# Editing a nanobody against a Lactobacillus DUF3168 domain-containing protein

Target, the DUF3168 protein: MIFADQKVYSALANNEKLTKAMADMQTNSTDEDMIFNFDIPEEYQGNKYAPIIRVNYIGNKYRSSDDDGAYTKPRVCVSLWTKTFSQGTKLLPIILDALKGIGFYRYADSHTKDPDTADQPNKQLYMFQLYVNGIIFEEEE

Starting nanobody binder, numbered sequentially like the target: QVQLQESGGGLVQAGGSLRLSCAASGSIFRINAGGWYRQAPGKQREFVAISGEEFTDYAGSVKGRFTISRDNAKNTVYLQMNSLEPEDTAVYYCNVLSGRRFYWGQGTQVTVSA

Computed backbone of the complex, before any changes:
Amino acid sequence: MIFADQKVYSALANNEKLTKAMADMQTNSTDEDMIFNFDIPEEYQGNKYAPIIRVNYIGNKYRSSDDDGAYTKPRVCVSLWTKTFSQGTKLLPIILDALKGIGFYRYADSHTKDPDTADQPNKQLYMFQLYVNGIIFEEEE
Amino acid sequence: QVQLQESGGGLVQAGGSLRLSCAASGSIFRINAGGWYRQAPGKQREFVAISGEEFTDYAGSVKGRFTISRDNAKNTVYLQMNSLEPEDTAVYYCNVLSGRRFYWGQGTQVTVSA
């Protein structure tokens, strides 16, 4: 069984172009990539760790089963927080290319100022959300 | 701390309608996404609907019958459920994304009788 959010997470976390671009934008040295599935750990919630990516599962649009096997059309959200808008516009194409490589395509997106820092102009982050879907066939063992 | 209060569930005849509400309280500056999930007895929780910043989307089983909406001034997410079927019977959960955090409601029961 393959979960769509794990598939998306792995494609991003293992993408060297992405992780290098994120590392080049960080102001503090860290050994960890700021790419997370589900929740961002509390110790990494701070603005100084941007750029930060979170992957979360939304749900299936379709569940289908036939004689050739079952498949789903899952929806996943990829959220990106950056210190500047320009950092976001540079990272998004890299993210989209990585997702295209595993058959996931954007069907909606948005960008806003991060509401968690709305009252803190010195710590303002930009938040970008990508909603993507793909097709996952159920596999044997 | 942020809390979600769901309301509007209950018992309804097949073909009827209900409107669910999910009001967020506490220190939310903005709902970035609001959604509804449901869980029938013995089944896994499943996606019903989502309202993002610039889009809405639905599970195929409810499209055309359910409408998600929200009032950002009231930090409230709604689910209008029309043409209800017995298969819609479930506990309905509200989910709100604000910034880097997800919030879940406690659930409200919807029961559709034949």

All structures and effects on binding here are computed predictions, not measurements.

## Step 1: L97N + R100S

Problem: Is L97N + R100S predicted to harm or help the complex?

Solution: It is predicted to do great harm, leaving no reliable pose. In the binder's CDR3, L97 only grazes the target, but R100 packs against target I40 and W81 and forms salt bridges with D114 and D116. Serine is probably too small to replace it, though either edit could contribute.

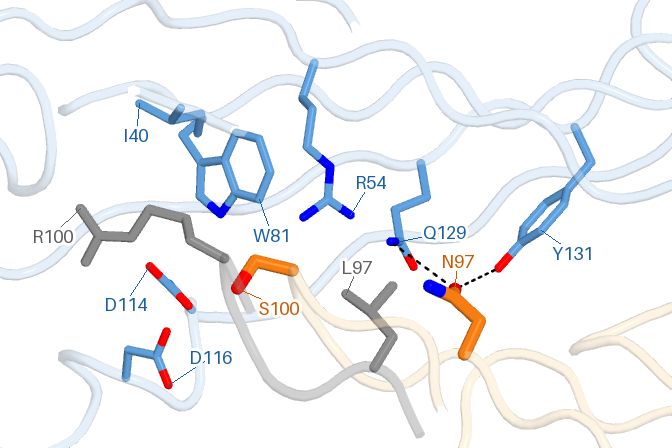
L97N + R100S near target I40, W81, D114 and D116, with old side chains gray, new ones orange and target residues blue. Here and below, any dashes link polar atoms that lie close in one sampled model; a bond that most other predictions lack is treated as absent in the text.

## Step 2: S98Y + R101N

Problem: Would S98Y + R101N be expected to improve the binder?

Solution: Probably not; it looks far worse, and its placement is uncertain. Asparagine lacks the charge for binder R101's salt bridge with target E42. Tyrosine may also crowd target P115 and D116, which binder S98 only brushes.

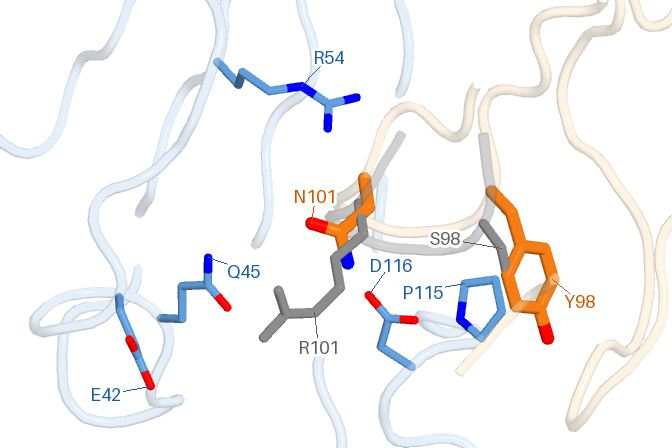
S98Y + R101N beside target E42, P115 and D116.

## Step 3: N32L + R100P

Problem: What is the expected affinity change for N32L + R100P?

Solution: A large decrease, with no dependable pose. Binder N32, in CDR1, rests on target P115 and M127. Proline at 100 removes both arginine's charge and the backbone NH, plausibly disrupting that residue's backbone hydrogen bonding with target R54 and D116.

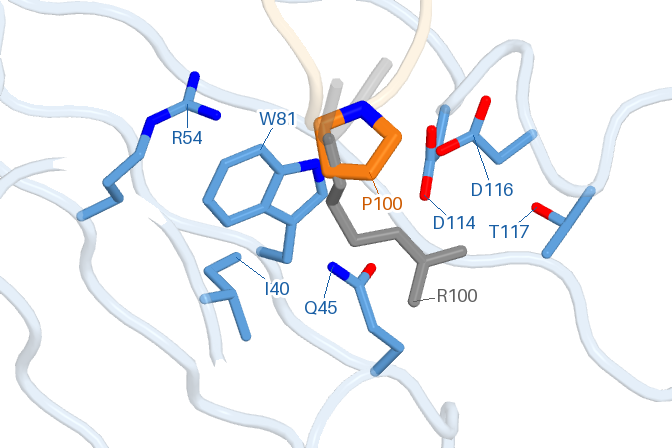
R100P, placed on the earlier design's pose, near target R54, W81 and D116.

## Step 4: F102Q

Problem: Suppose F102Q were introduced. What would happen to predicted binding?

Solution: It would likely improve greatly, and this becomes the best design so far. Binder F102, in CDR3, packs against target R54 and N56; glutamine instead hydrogen-bonds to target D39 and the backbone of F38. Binder G99 also gains a backbone hydrogen bond to target R54, and binder R101 settles against target Q45. Removing the ring may let the loop seat better.

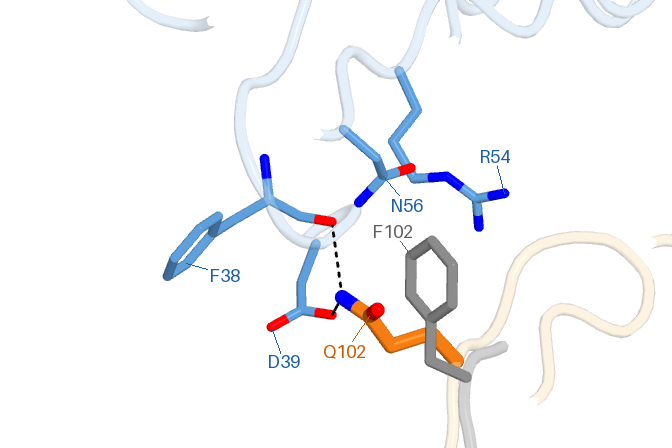
F102Q among target F38, D39, R54 and N56.

## Step 5: Y58F + G99A

Problem: Going by the predictions, should Y58F + G99A enter affinity maturation?

Solution: No; it seems to undermine binding severely, and no convincing pose emerges. Binder Y58, in CDR2, bonds to target R75 through its backbone, which phenylalanine could also do. The likelier cause is alanine at 99, whose methyl may disturb the backbone shape that reaches target R54.

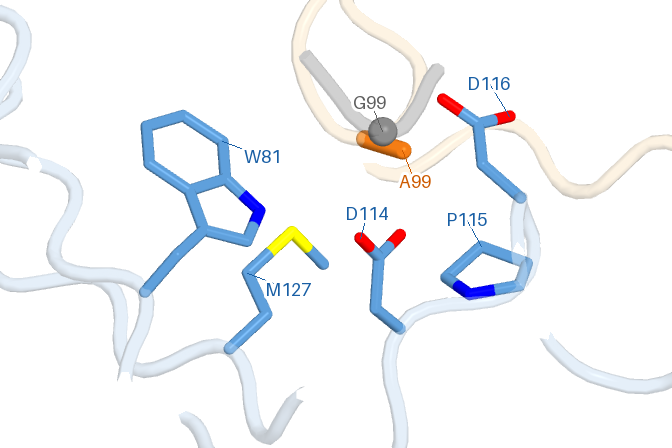
G99A near target W81, D114, P115, D116 and M127.

## Step 6: S98H + G99N

Problem: Is S98H + G99N helpful or harmful to the modelled complex?

Solution: Very harmful; the binder cannot be placed with confidence. Both edits enlarge small CDR3 residues, next to target P115 and D116 and at the backbone bond to target R54. This stretch may lack room for them.

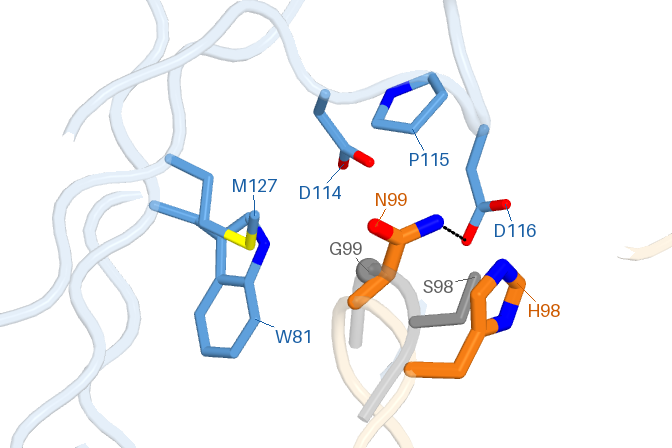
S98H + G99N beside target W81, P115 and D116.

## Step 7: F55S + G99R

Problem: Would F55S + G99R make a better binder in the predictions?

Solution: Probably not; it looks much worse and has no trustworthy pose. Serine removes the CDR2 ring that lies against target Y107, A108 and Y131, while arginine puts a long side chain where glycine has none. Either could explain the loss.

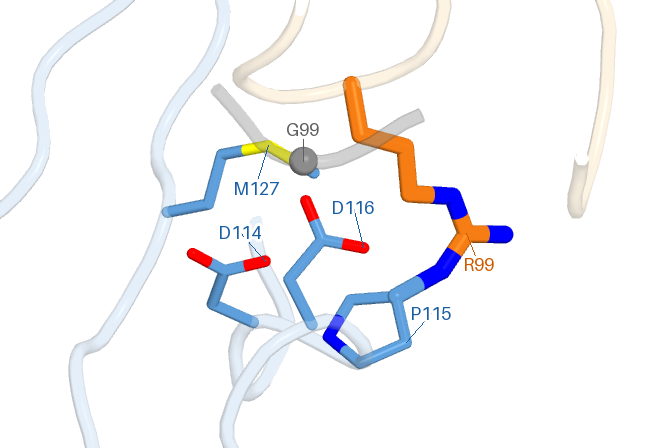
G99R near target D114, P115, D116 and M127.

## Step 8: A33G + D57W

Problem: How is affinity expected to change with A33G + D57W?

Solution: It falls sharply, and the pose becomes unreliable. Binder D57, in CDR2, forms a salt bridge with target R75 that bulky, neutral tryptophan cannot keep. Binder A33 has only slight contact with target Y131, although glycine might loosen CDR1.

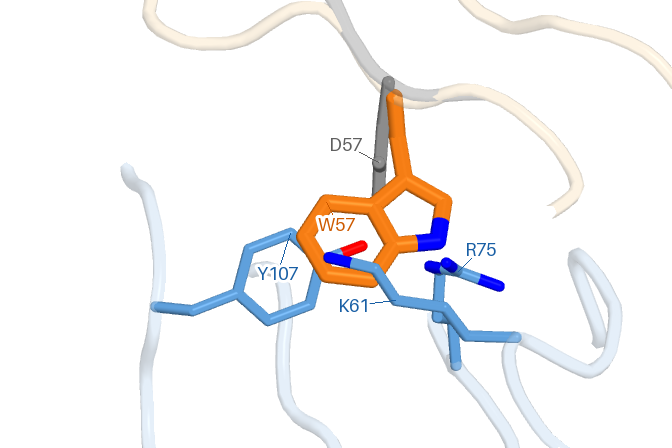
D57W, placed on the earlier design's pose, near target K61, R75 and Y107.

## Step 9: F29L + R101P

Problem: Suppose the binder carried F29L + R101P. How would modelled binding respond?

Solution: It would probably weaken greatly, with no clear pose. Binder F29, in CDR1, covers target P115 and A118, and leucine offers less surface. Proline at 101 gives up the salt bridge to target E42 and may distort CDR3.

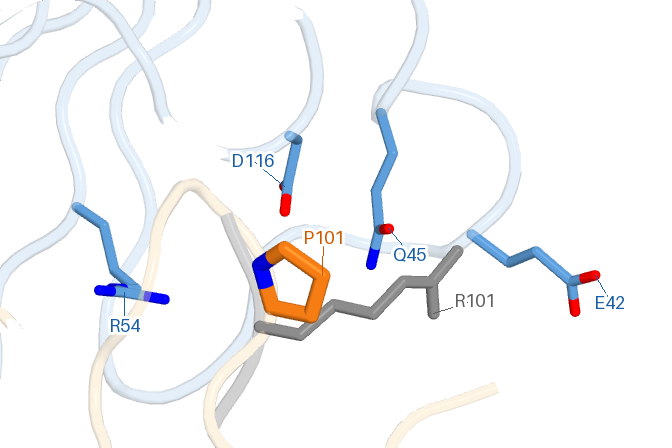
R101P beside target E42, Q45, R54 and D116.

## Step 10: F55L + Y58Q

Problem: Do the predictions support taking F55L + Y58Q into affinity maturation?

Solution: No; it seems to weaken binding. Binder L55 still packs against target Y107, A108 and Y131, perhaps less snugly than a ring, and binder Q58 loses the backbone bond to target R75. New contacts from binder R30 to target T112 and binder E54 to target S110 apparently do not compensate.

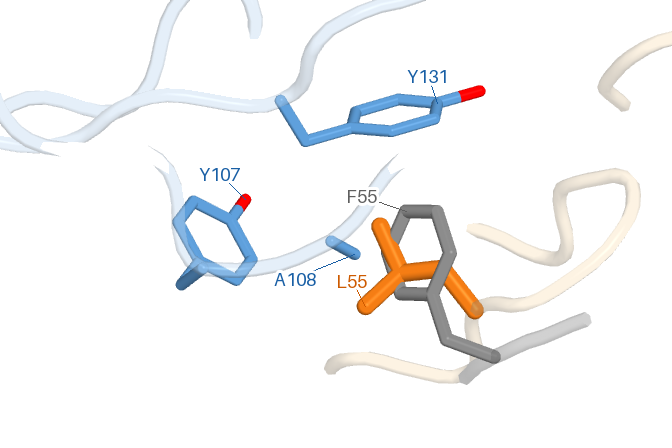
F55L against target Y107, A108 and Y131.

## Step 11: Y58R + R100F

Problem: Is Y58R + R100F computed to harm or help the complex?

Solution: It helps, and both edits join the best design so far. Binder F100 gives up arginine's salt bridges but keeps the backbone bond to target R54 and packs against target I40, Q45, G46, I52, W81 and L125. This largely hydrophobic pocket plausibly suits a ring, though the edits are not tested apart.

Binder R58 loses the bond to target R75 and merely skims K61. Binder Q102's bond to target D39 also disappears, as does some packing by binder F29 and R101.

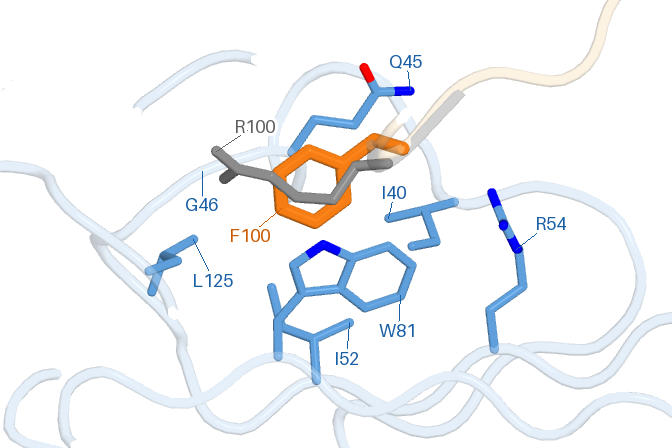
R100F among target I40, I52, W81 and L125.

## Step 12: L97Q + Q102I

Problem: Would L97Q + Q102I be predicted to improve the binder?

Solution: Probably, yes, and both edits carry forward in the best design so far. Where binder L97 makes only glancing contact, glutamine hydrogen-bonds to target R54 and Q129, a sensible match for polar neighbors. Binder Q102, by now loosely engaged, gives way to an isoleucine that packs against target R54 and N56. Either edit may supply the gain.

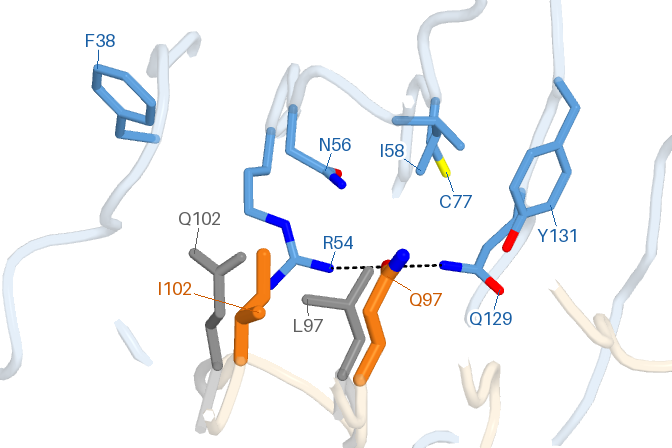
L97Q + Q102I near target R54, N56 and Q129.

## Step 13: A33P + F55Y

Problem: What affinity change is expected from A33P + F55Y?

Solution: A steep decrease, without a credible pose. Binder A33 and F55 both lie by target Y131. Proline may bend CDR1, or tyrosine's hydroxyl may fit poorly where phenylalanine packs; the contacts cannot settle which.

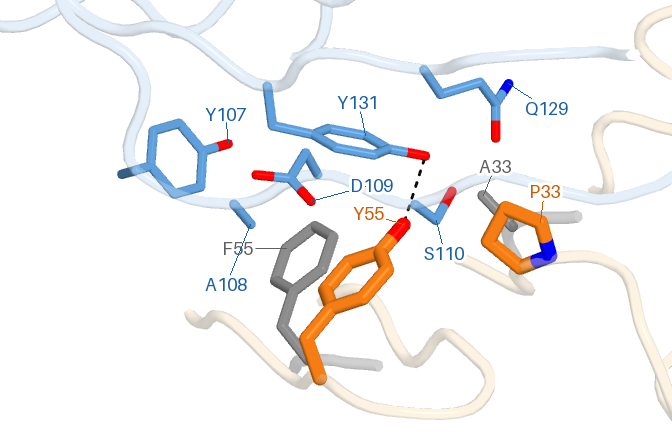
A33P + F55Y beside target Y107, A108 and Y131.

## Step 14: F55S + F100M

Problem: Suppose F55S + F100M were made. What would become of predicted binding?

Solution: It would probably weaken a great deal. Binder S55 loses target Y107 and Y131 and scarcely reaches A108. Binder M100 stays in the pocket but no longer packs against target G46, D116 or L125. Hydrogen bonds from binder Q97 to target Q129 and binder G99 to target R54 also vanish, as does binder Y37's packing on target I58, suggesting that the whole interface loosens.

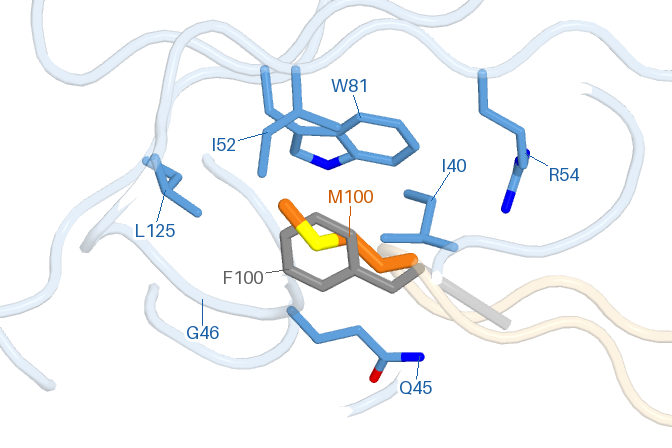
F100M among target I40, G46, I52, W81 and L125.

## Step 15: R30Q

Problem: On the computed evidence, should R30Q enter affinity maturation?

Solution: It is optional; binding seems about the same, and the best design so far keeps R30. Both side chains pack against target P115 from CDR1, so the positive charge appears unnecessary.

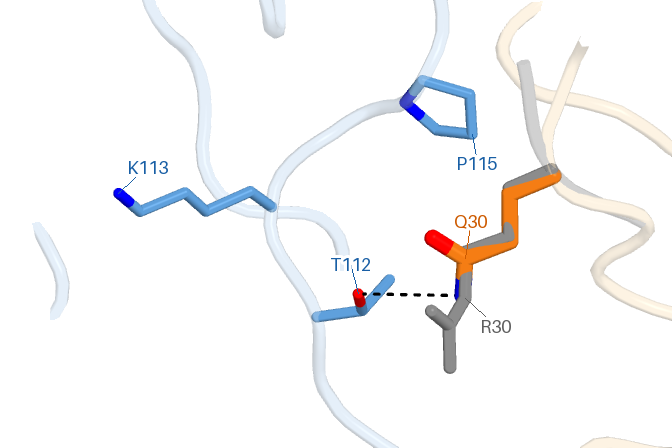
R30Q near target T112, K113 and P115.

## Step 16: G99A + F100P

Problem: Does G99A + F100P help or harm the predicted complex?

Solution: It harms it badly, and no pose is well supported. Binder G99 and F100 both hydrogen-bond to target R54 through their backbones. The edits restrict that backbone and remove the pocket-filling ring, probably dislodging CDR3.

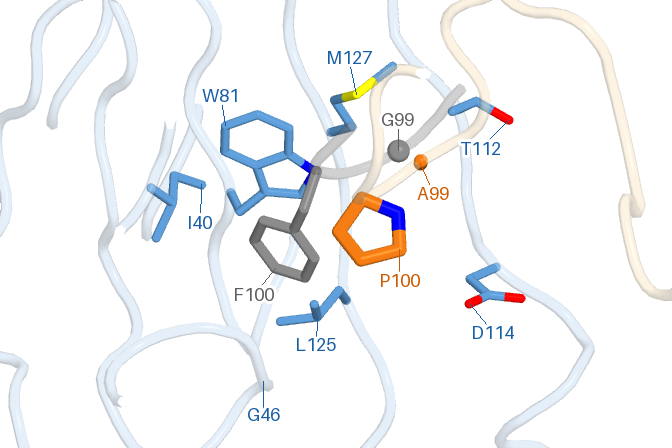
G99A + F100P near target I40, W81 and L125.

## Step 17: S98N + F100L

Problem: Would S98N + F100L be expected to make the binder better?

Solution: Probably not; it looks far worse. Binder N98, like serine, hardly contacts target P115 and D116. Binder L100 keeps target I40, Q45 and W81 but loses G46, I52, D116 and L125. An underfilled pocket is the likelier explanation, though the edit at 98 may contribute.

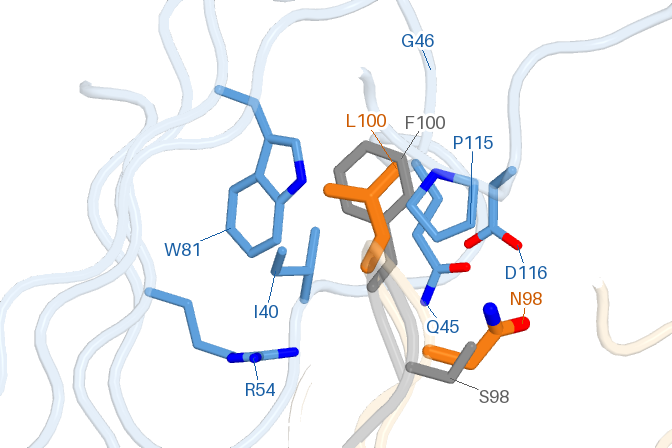
S98N + F100L beside target I40, W81, P115 and D116.

## What this target wants from a binder

The best design overall comes from step 12: QVQLQESGGGLVQAGGSLRLSCAASGSIFRINAGGWYRQAPGKQREFVAISGEEFTDRAGSVKGRFTISRDNAKNTVYLQMNSLEPEDTAVYYCNVQSGFRIYWGQGTQVTVSA

It differs from the start by Y58R + L97Q + R100F + F102I and is predicted to bind far better, with a confidently modelled interface.

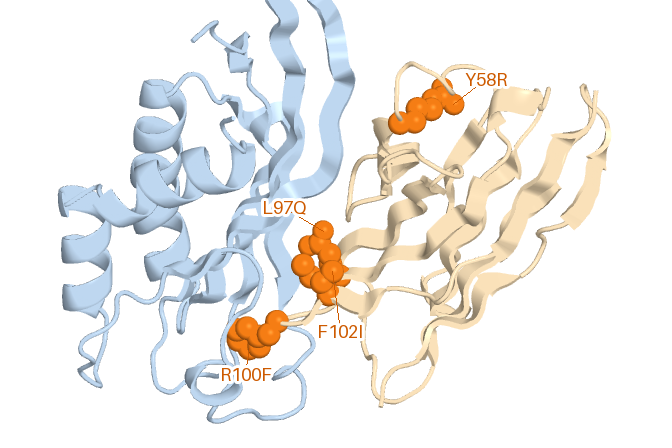
The whole final complex, target pale blue and binder pale orange, with changed side chains as orange spheres.

The predictions favor a CDR3 built around target R54. Binder G99 and F100 bond to it through their backbones, while the F100 ring fills the pocket lined by target I40, I52, W81 and L125. Around them, the favored binder residues are a polar Q97 for target R54 and Q129, a positive R101 for target E42, and a medium-sized residue at 102, where glutamine and isoleucine each appear in an improved design.

Elsewhere, the predictions favor keeping binder F55 against target Y107, A108 and Y131, and acidic binder D57 opposite target R75. Binder framework residues Y37 and F47 join I50 around target I58, though none is tested. Binder CDR1 rests on target P115, with position 30 accepting arginine or glutamine.

They disfavor enlarging binder S98 or G99, replacing F55, putting smaller nonaromatic residues at 100, removing the charge at 57 or 101, and placing proline at 33, 100 or 101. These cautions all come from paired edits, so the share of each remains uncertain.